The target is a GGDEF domain-containing protein from Aliarcobacter, and the sequence here may be just one domain of it. The binding site is a helix face, the neighbouring strand and a few loop residues.

Target sequence: MDYFKKVNDNFGHQIGDEVLIESAQVLSKNIRNVDILGRWGGEEFLVICPETKIEDAIKVASHINAAIKLHKFTTYPNTVTISLGVATFSKHIKNVDDIILNADKALYQAKEEGRDKVIAFYE

The starting binder, a 117-residue nanobody: QVQLQESGGGLVQAGGSLRLSCKASGITFSNYEMTWYRQAPGKERELVALILFDGTIMTVDSVKGRFTISRDNVQNTVYLEMNNLKPEDTAVYYCNANLNGRGLDYWGQGTQVTVSS

Modelled complex:
């Protein structure tokens, strides 16, 4: 979630919590039935795409990114955007924690490069 | 080297129609997400419609049913068909190309649309 601290600081935690709930609902509608959505932290989500190539994972991420920024939130008056980092298994990476670390690196890059974008981790 | 050139703007009476075009060069057009934004005087730039590289279309509610986005990957062009135009549609319309996965994006210079009552 981009700039979420500002949502809480400017509009309070109740509006911030409502933004998070609505964002999760939008994400759920924009992932496949086989995909798994989880809350990873206070303002971070994790989507697991089983048996999915990096190209198709980028498609899922692109749909989520577009859906969030077009979503009209109920109580929050401004546009919300989301930055996404995408990573996949490779034969050199066999640990779930390494995949999550790589996705987090790509997410950090998306935030550093202006937010509101999808970046995939490439080895 | 990468260029996006908008065209098709102009002055039109309320209820009229316009078709905006954005021709791209210097990119592999079929891989890019194409988006139309607009910015009215004194307002922030707002998203109007987008078309993903897989052909998926998303349109904001305020223009849904009136505006249609499409793309032609042979001509490297994205279109915005604007019907039943209203004075509140008056803005500079910008074309954006985004390569998801790489985080690359490019902007056109914009084309003015003015709708008079």
């Amino acid at each position: 979630m981009d700039y979420f601290k500002k949502v809480n600081d400017n509009f309070g935690h109740q509006i911030g919590d409502e933004v998070l709930i609505e964002s999760a609902q939008v994400l759920s509608k924009n992932i496949r039935n086989v995909d798994i959505l989880g809350r990873w932290g206070g303002e971070e989500f994790l989507v697991i795409c089983p048996e999915t190539k990096i190209e198709d994972a980028i498609k899922v991420a692109s749909h989520i990114n577009a859906a969030i920024k077009l979503h009209k939130f109920t109580t929050y008056p401004n546009t919300v955007t989301i930055s996404l980092g995408v990573a996949t298994f490779s034969k050199h990476i066999k640990n779930v924690d390494d995949i999550i670390l790589n996705a987090d690196k790509a997410l950090y890059q998306a935030k550093e490069e202006g937010r509101d974008k999808v970046i995939a981790f490439y080895e | 080297q990468v260029q996006l050139q908008e065209s098709g703007g102009g002055l039109v009476q309320a209820g009229g129609s316009l078709r905006l075009s954005c021709k791209a060069s210097g990119i592999t057009f079929s891989n890019y997400e194409m988006t139309w934004y607009r910015q009215a005087p004194g307002k922030e730039r707002e998203l109007v419609a987008l078309i993903l590289f897989d052909g998926t279309i998303m349109t904001v509610d305020s223009v849904k049913g009136r505006f249609t986005i499409s793309r032609d990957n042979v001509q490297n062009t994205v279109y915005l068909e604007m019907n039943n135009l209203k004075p509140e549609d008056t803005a500079v319309y910008y074309c954006n190309a985004n390569l998801n996965g790489r985080g690359l994006d490019y902007w056109g210079q914009g084309t003015q649309v003015t709708v008079s009552s």

Numbering runs sequentially along each chain, not by an antibody scheme. At the start, the binder's CDR2 loop lies along the target helix from Lys59 to Leu70, while its CDR3 loop meets the target strand from Lys117 to Ala120. All structures and binding outcomes here are computed from models, not measured.

## Candidate 1

What is the predicted binding outcome of Asn100→Pro? An improvement. In CDR3, Asn100 hydrogen-bonds to the target's Ser62 and packs against Ser62 and Val118. Proline only grazes these and Ile58, and the salt bridge from binder Glu33 to target Lys69 disappears. The contacts do not explain the gain, though proline's ring may steady the loop. Pro100 is carried forward.

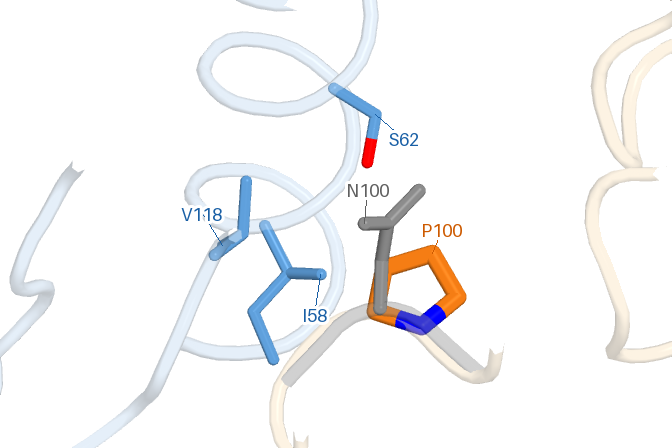
Asn100→Pro beside Ile58, Ser62 and Val118, with the old side chain gray, the new one orange and target residues blue. Here and below, any dashes link polar atoms that lie close in one sampled model; the discussion ignores those that don't recur across predictions.

## Candidate 2

Would you keep Gly101→Val or drop it? Drop it; predicted binding suffers badly. This CDR3 glycine pairs its backbone with that of the target's Val118 and Ala120. With valine, no reliable binding arrangement emerges. A branched side chain may crowd so close an approach.

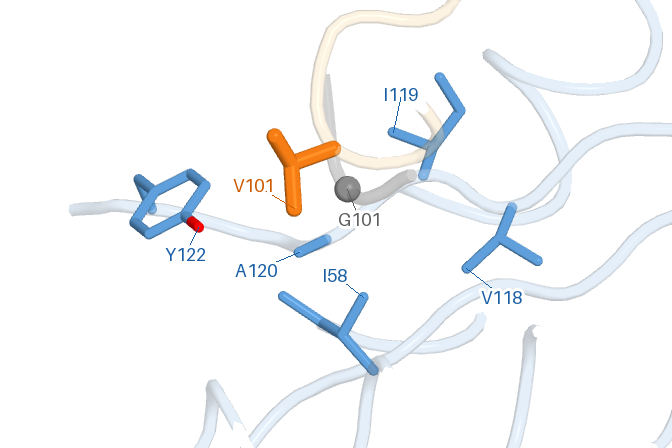
Gly101→Val near the target's Val118 and Ala120.

## Candidate 3

Is a variant with Leu52→Phe and Asp54→Glu expected to keep, gain or lose binding? It is likely to lose some. In CDR2, Phe52 extends leucine's packing on the target's His63 to Ser62, and Glu54 preserves the hydrogen bond to His63. Binder Tyr37 gains a hydrogen bond to target Lys69, and binder Met58 reaches His63. The added contacts leave the loss unexplained, and neither swap stays.

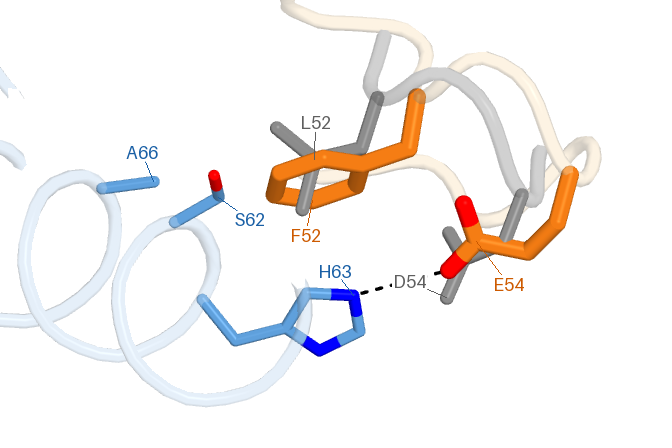
Leu52→Phe and Asp54→Glu beside the target's Ser62, His63 and Ala66.

## Candidate 4

What does Gly101→Met do to predicted binding? It causes a large reduction. Glycine's backbone bonds to the target strand give way to an uncertain placement of the binder. Methionine is flexible and unbranched, so branching alone seems not to be the trouble here.

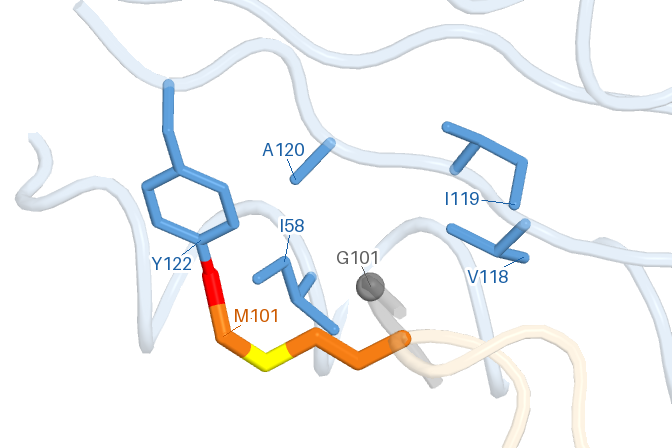
Gly101→Met near the target's Val118, Ile119 and Ala120.

## Candidate 5

Should we keep or drop Leu52→Tyr? Drop it; modelled binding falls sharply. Leucine packs against the target's His63, whereas the tyrosine variant finds no convincing fit. Phenylalanine does dock here, alongside Glu54, so the extra hydroxyl may lack room or a partner.

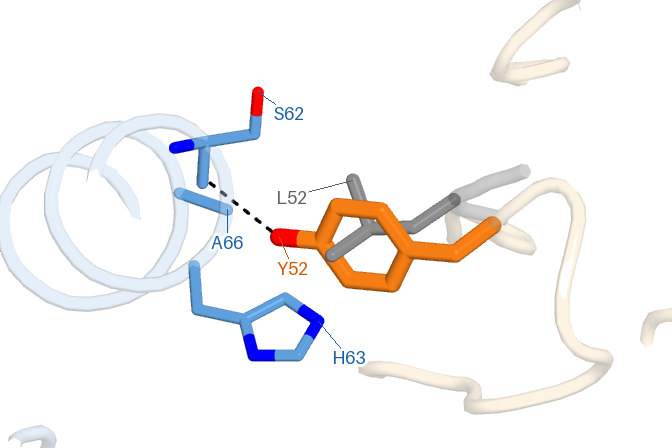
Leu52→Tyr beside the target's Ser62, His63 and Ala66.

## Candidate 6

Do you expect Pro100→Asp to keep, gain or lose binding? It is likely to lose a great deal. Proline rests lightly by the target's Ile58, Ser62 and Val118, and aspartate leaves the complex ill defined. Since similarly sized asparagine docks, the likely problem is a negative charge beside nonpolar side chains.

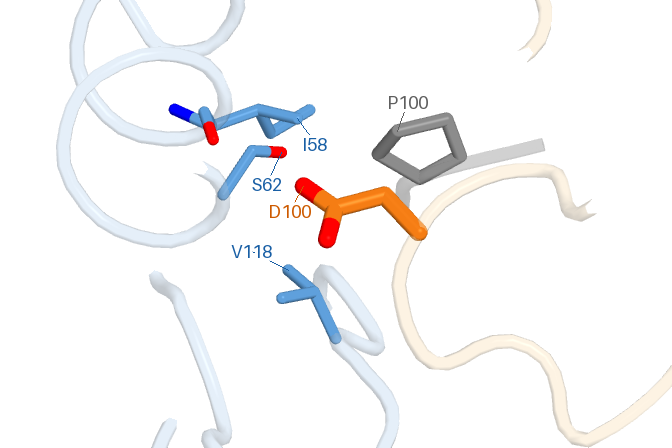
Pro100→Asp, laid onto the earlier design's pose, by the target's Ile58, Ser62 and Val118.

## Candidate 7

What outcome is predicted for Leu52→Ile with Phe53→Thr? A reduction. Ile52 still packs on the target's His63 and adds Ser62. Phe53 lies against the target's Lys59 and Ser62, but the smaller threonine makes no lasting contact. That lost packing could be the cost, though the two swaps cannot be separated.

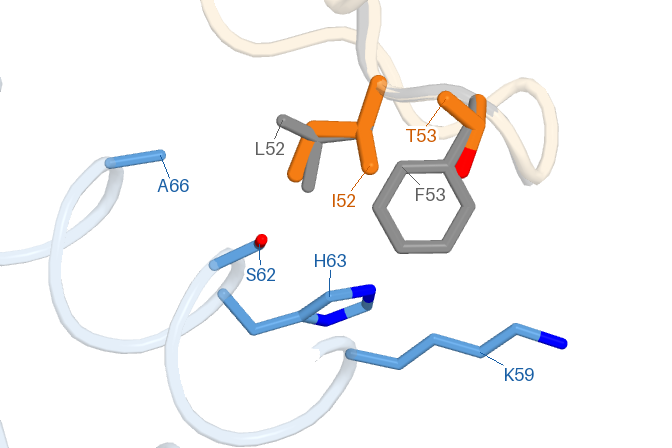
Leu52→Ile and Phe53→Thr by the target's Lys59, Ser62 and His63.

## Candidate 8

Would you hold on to Leu52→Lys or let it go? Let it go; predicted binding suffers heavily. Leucine's packing on the target's His63 is replaced by no dependable arrangement at all. Burying a charge against the helix is probably costly, which fits the pattern that only nonpolar residues have docked here.

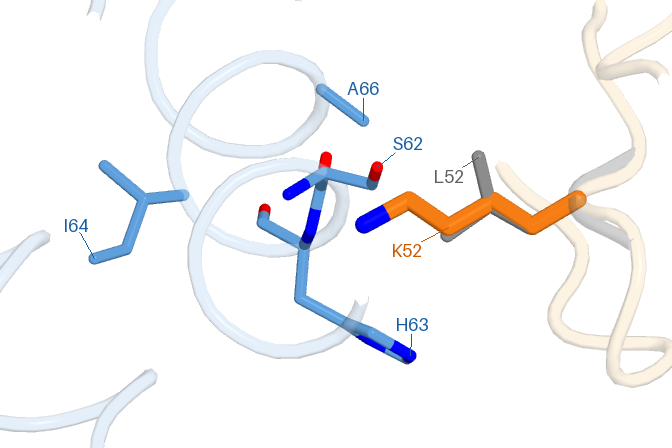
Leu52→Lys, laid onto the earlier design's pose, by the target's Ser62, His63 and Ala66.

## Candidate 9

Will Leu50→Val, Leu52→Phe and Asp54→Glu together keep, gain or lose binding? They are predicted to gain. Leu50, in CDR2, packs on the target's Ala66 and Leu70, while valine merely brushes Ala66. Phe52 now covers Ala66 as well as Ser62 and His63, and Glu54 keeps the His63 hydrogen bond. Binder Tyr37 and Met58 again pick up target Lys69 and His63, respectively.

Only Val50 distinguishes this from candidate 3, so it makes the difference in this combination, plausibly by leaving room for the ring to settle. All three swaps join the best design so far.

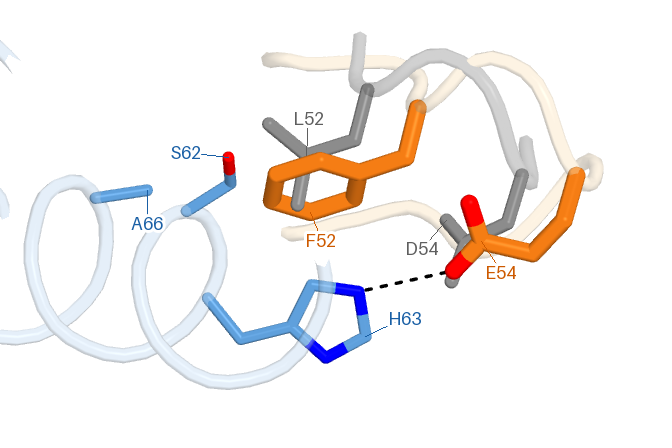
Leu52→Phe and Asp54→Glu against the target's Ser62, His63 and Ala66.

## Candidate 10

What is the computed effect of Gly101→Ala? A large reduction. Glycine bonds to the backbone of the target's Val118 and Ala120, yet one added methyl group leaves the binder without a trustworthy placement. Space may be very tight, or the loop may need a backbone shape that glycine adopts most easily.

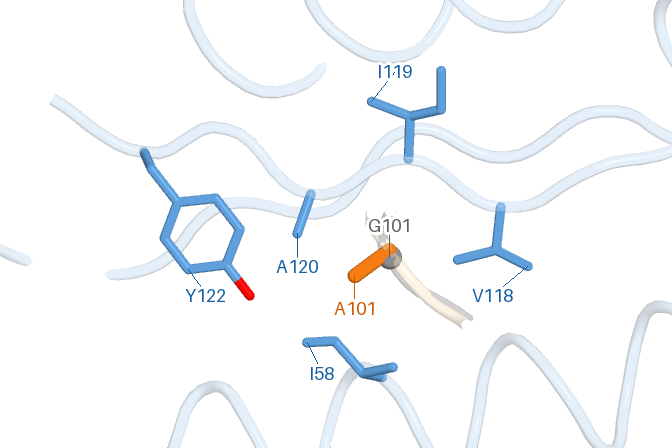
Gly101→Ala near the target's Val118 and Ala120.

## Candidate 11

Would you keep or drop Phe52→Ser, Met58→Gln and Pro100→Trp as a set? Drop them; predicted binding is far weaker, with no settled complex. Phe52 and Met58, both in CDR2, cover the target's Ser62, His63, Ala66, Ala67 and Leu70 between them, and Pro100 by now packs on Ser62. Two nonpolar side chains turn polar and a compact one turns bulky, so any of the three could be responsible.

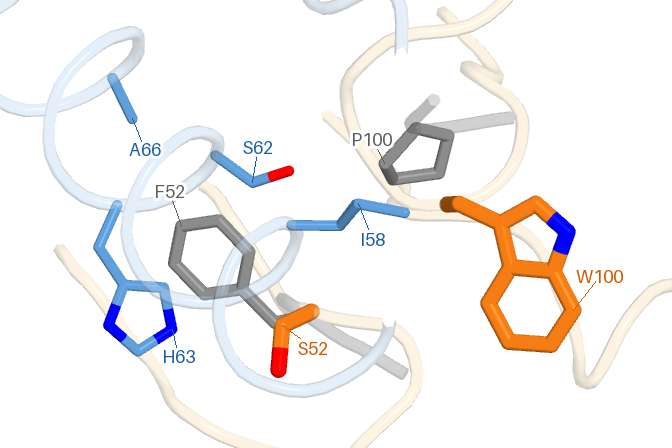
Pro100→Trp and Phe52→Ser, laid onto the earlier design's pose, by the target's Ile58, Ser62, His63 and Ala66.

## Candidate 12

Are Phe53→Leu and Arg102→Lys expected to keep, gain or lose binding? They are likely to gain. By this stage, neither residue at binder position 53 holds a steady contact. In CDR3, Arg102 skims the target's Glu113, Val118, Ile119 and Tyr122, whereas lysine packs on Tyr122, perhaps laying its carbon chain along the ring.

Binder Glu33 gains a hydrogen bond to target Ser62, while Pro100 loses its packing there and Gly101 its bond to target Val118. Neither swap can take sole credit, and both are carried forward.

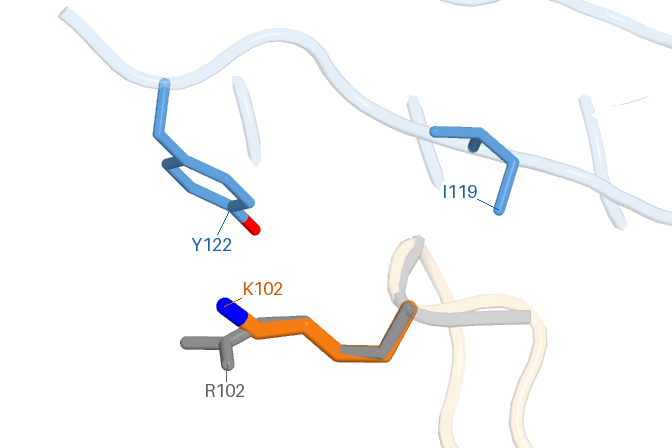
Arg102→Lys beside the target's Ile119 and Tyr122.

## Candidate 13

What is the predicted outcome of Thr59→Ser? No meaningful shift. At this end of CDR2, both residues only brush the target's Leu70, so threonine's extra methyl group seems to add little. Thr59 stays.

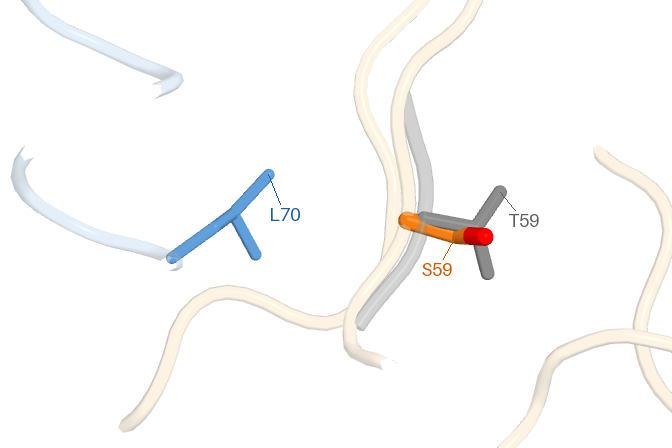
Thr59→Ser near the target's Leu70.

## Candidate 14

Would you keep Met58→Phe with Gly101→Ser, or drop the pair? Drop it; modelled binding falls steeply, and the docking is uncertain. Met58 spreads over the target's His63, Ala66, Ala67 and Leu70, a surface that a rigid ring may follow poorly. Gly101 bonds to the backbone of target Ala120, so either swap could contribute.

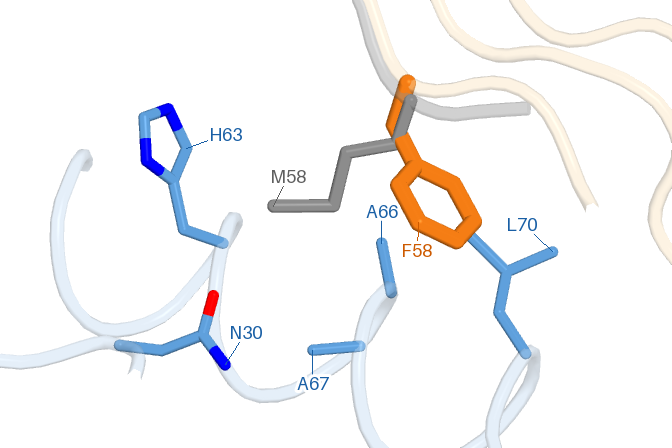
Met58→Phe, laid onto the earlier design's pose, by the target's His63, Ala66, Ala67 and Leu70.

## Candidate 15

Should we expect Phe52→Leu, Glu54→Asp and Gly101→Leu to keep, gain or lose binding? They are likely to lose much of it. No clear complex forms to replace Phe52's helix packing, Glu54's bond to target His63 and Gly101's bond to target Ala120. The first two swaps restore residues that docked before, making Leu101 the main suspect, although they are untested alone beside Val50.

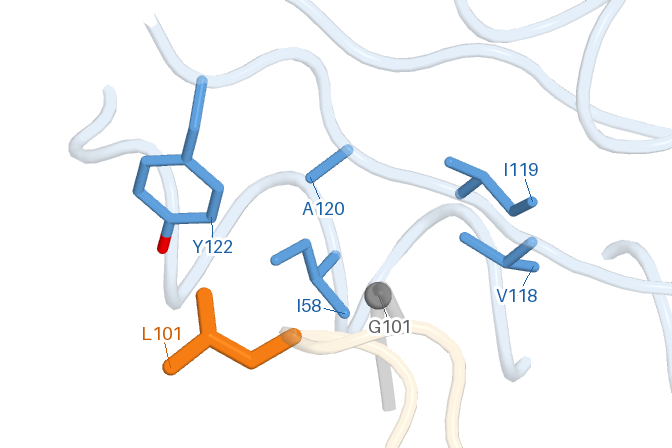
Gly101→Leu near the target's Val118, Ala120 and Tyr122.

## Candidate 16

How does predicted binding respond to Thr56→Leu? It hardly moves. Both residues pack on the target's His63 from CDR2, suggesting that either shape serves. In the framework, binder Glu44 gains a hydrogen bond to the backbone of target Thr79, and binder Leu47 reaches target Ala66, with no net benefit. Thr56 is retained.

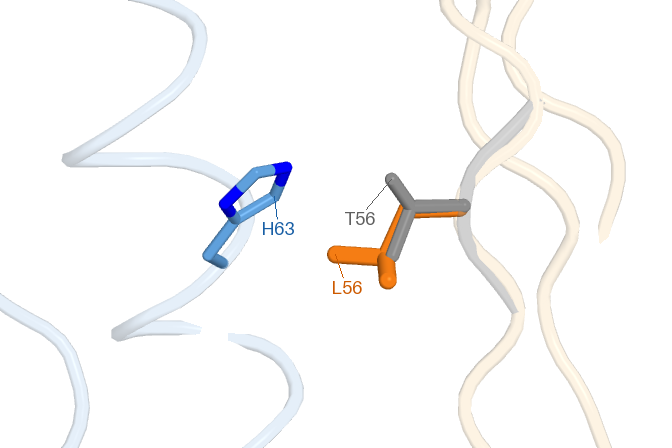
Thr56→Leu against the target's His63.

## Candidate 17

Do we keep or drop Thr59→Ile, Gly101→Val and Lys102→Leu together? We drop them; predicted binding suffers greatly. The original residues meet the target's Leu70, Ala120 and Tyr122, respectively, but the variant cannot be placed with confidence. Val101 did the same alone in candidate 2, so we learn little about the other two swaps.

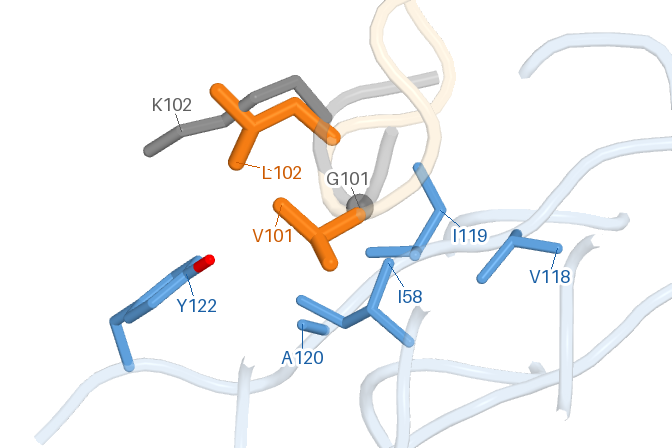
Gly101→Val and Lys102→Leu, laid onto the earlier design's pose, by the target's Val118, Ala120 and Tyr122.

## Candidate 18

Is Glu54→Ser expected to keep, gain or lose binding? It is likely to lose some. Glutamate hydrogen-bonds to the target's His63, while serine makes no consistent contact, and binder Thr56 slips off His63 too. Aspartate also makes this bond, so serine probably lacks the reach or the carboxylate needed.

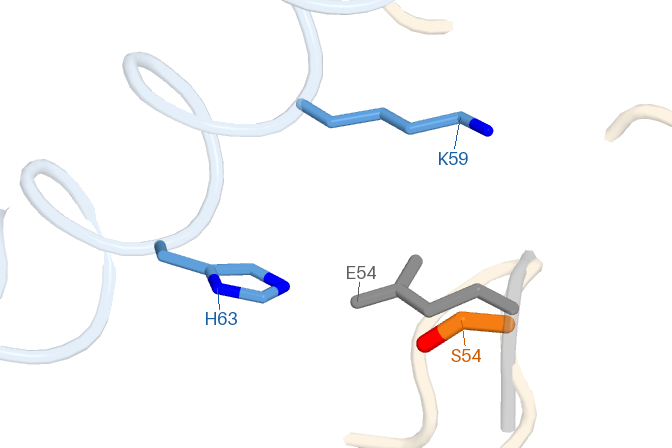
Glu54→Ser near the target's Lys59 and His63.

## Candidate 19

What is the predicted outcome of Gly101→Ser alone? A reduction. Serine keeps the backbone bond to the target's Ala120 and adds packing on Tyr122, so the contacts do not account for the loss. A side chain can evidently fit in this version of the binder, but perhaps only with some strain in the loop. Glycine stays.

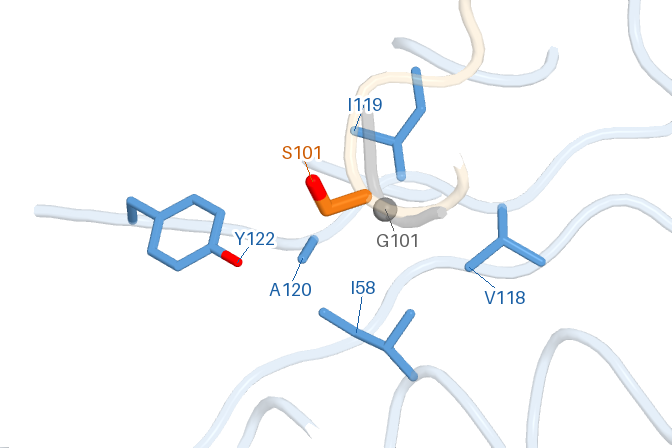
Gly101→Ser beside the target's Ala120 and Tyr122.

## The resulting design

The best design overall is candidate 12, carrying Leu50→Val, Leu52→Phe, Phe53→Leu, Asp54→Glu, Asn100→Pro and Arg102→Lys. It is predicted to bind far better than the start, with moderate confidence in the modelled interface.

Its sequence: QVQLQESGGGLVQAGGSLRLSCKASGITFSNYEMTWYRQAPGKERELVAVIFLEGTIMTVDSVKGRFTISRDNVQNTVYLEMNNLKPEDTAVYYCNANLPGKGLDYWGQGTQVTVSS

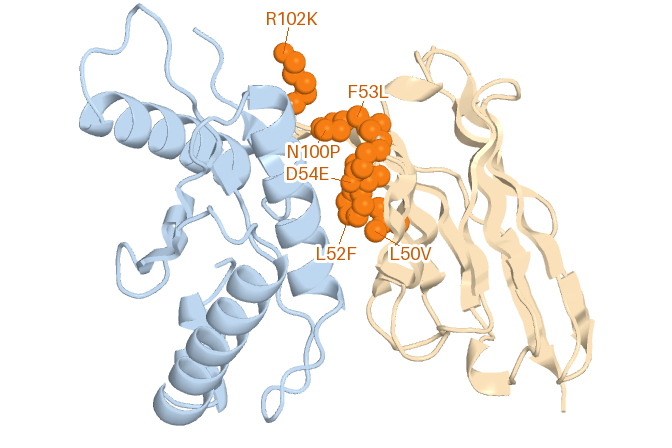
The whole final complex, with the target pale blue, the binder pale orange and side chains that differ from the start as orange spheres.

So what does this target want? Along its helix, the predictions favor nonpolar cover from the binder: Phe52 over Ser62, His63 and Ala66, paired with a small Val50, and flexible Met58 stretching from His63 to Leu70. The binder's Leu47 and Val60 also rest on target Leu70. Around that patch, binder Glu54 offers a carboxylate to His63, while Glu33 and Tyr37 hydrogen-bond to the target's Ser62 and Lys69.

Along the target strand, the predictions favor backbone pairing, with binder Gly101 bonding to Ala120 and Gly103 to Lys117 and Val118. Proline suits binder position 100, and Lys102 lies against target Tyr122. Binder positions 56 and 59 tolerate leucine and serine, respectively. The models argue against tyrosine or lysine at 52, serine at 54, aspartate at 100 and, most consistently, any replacement for glycine at 101.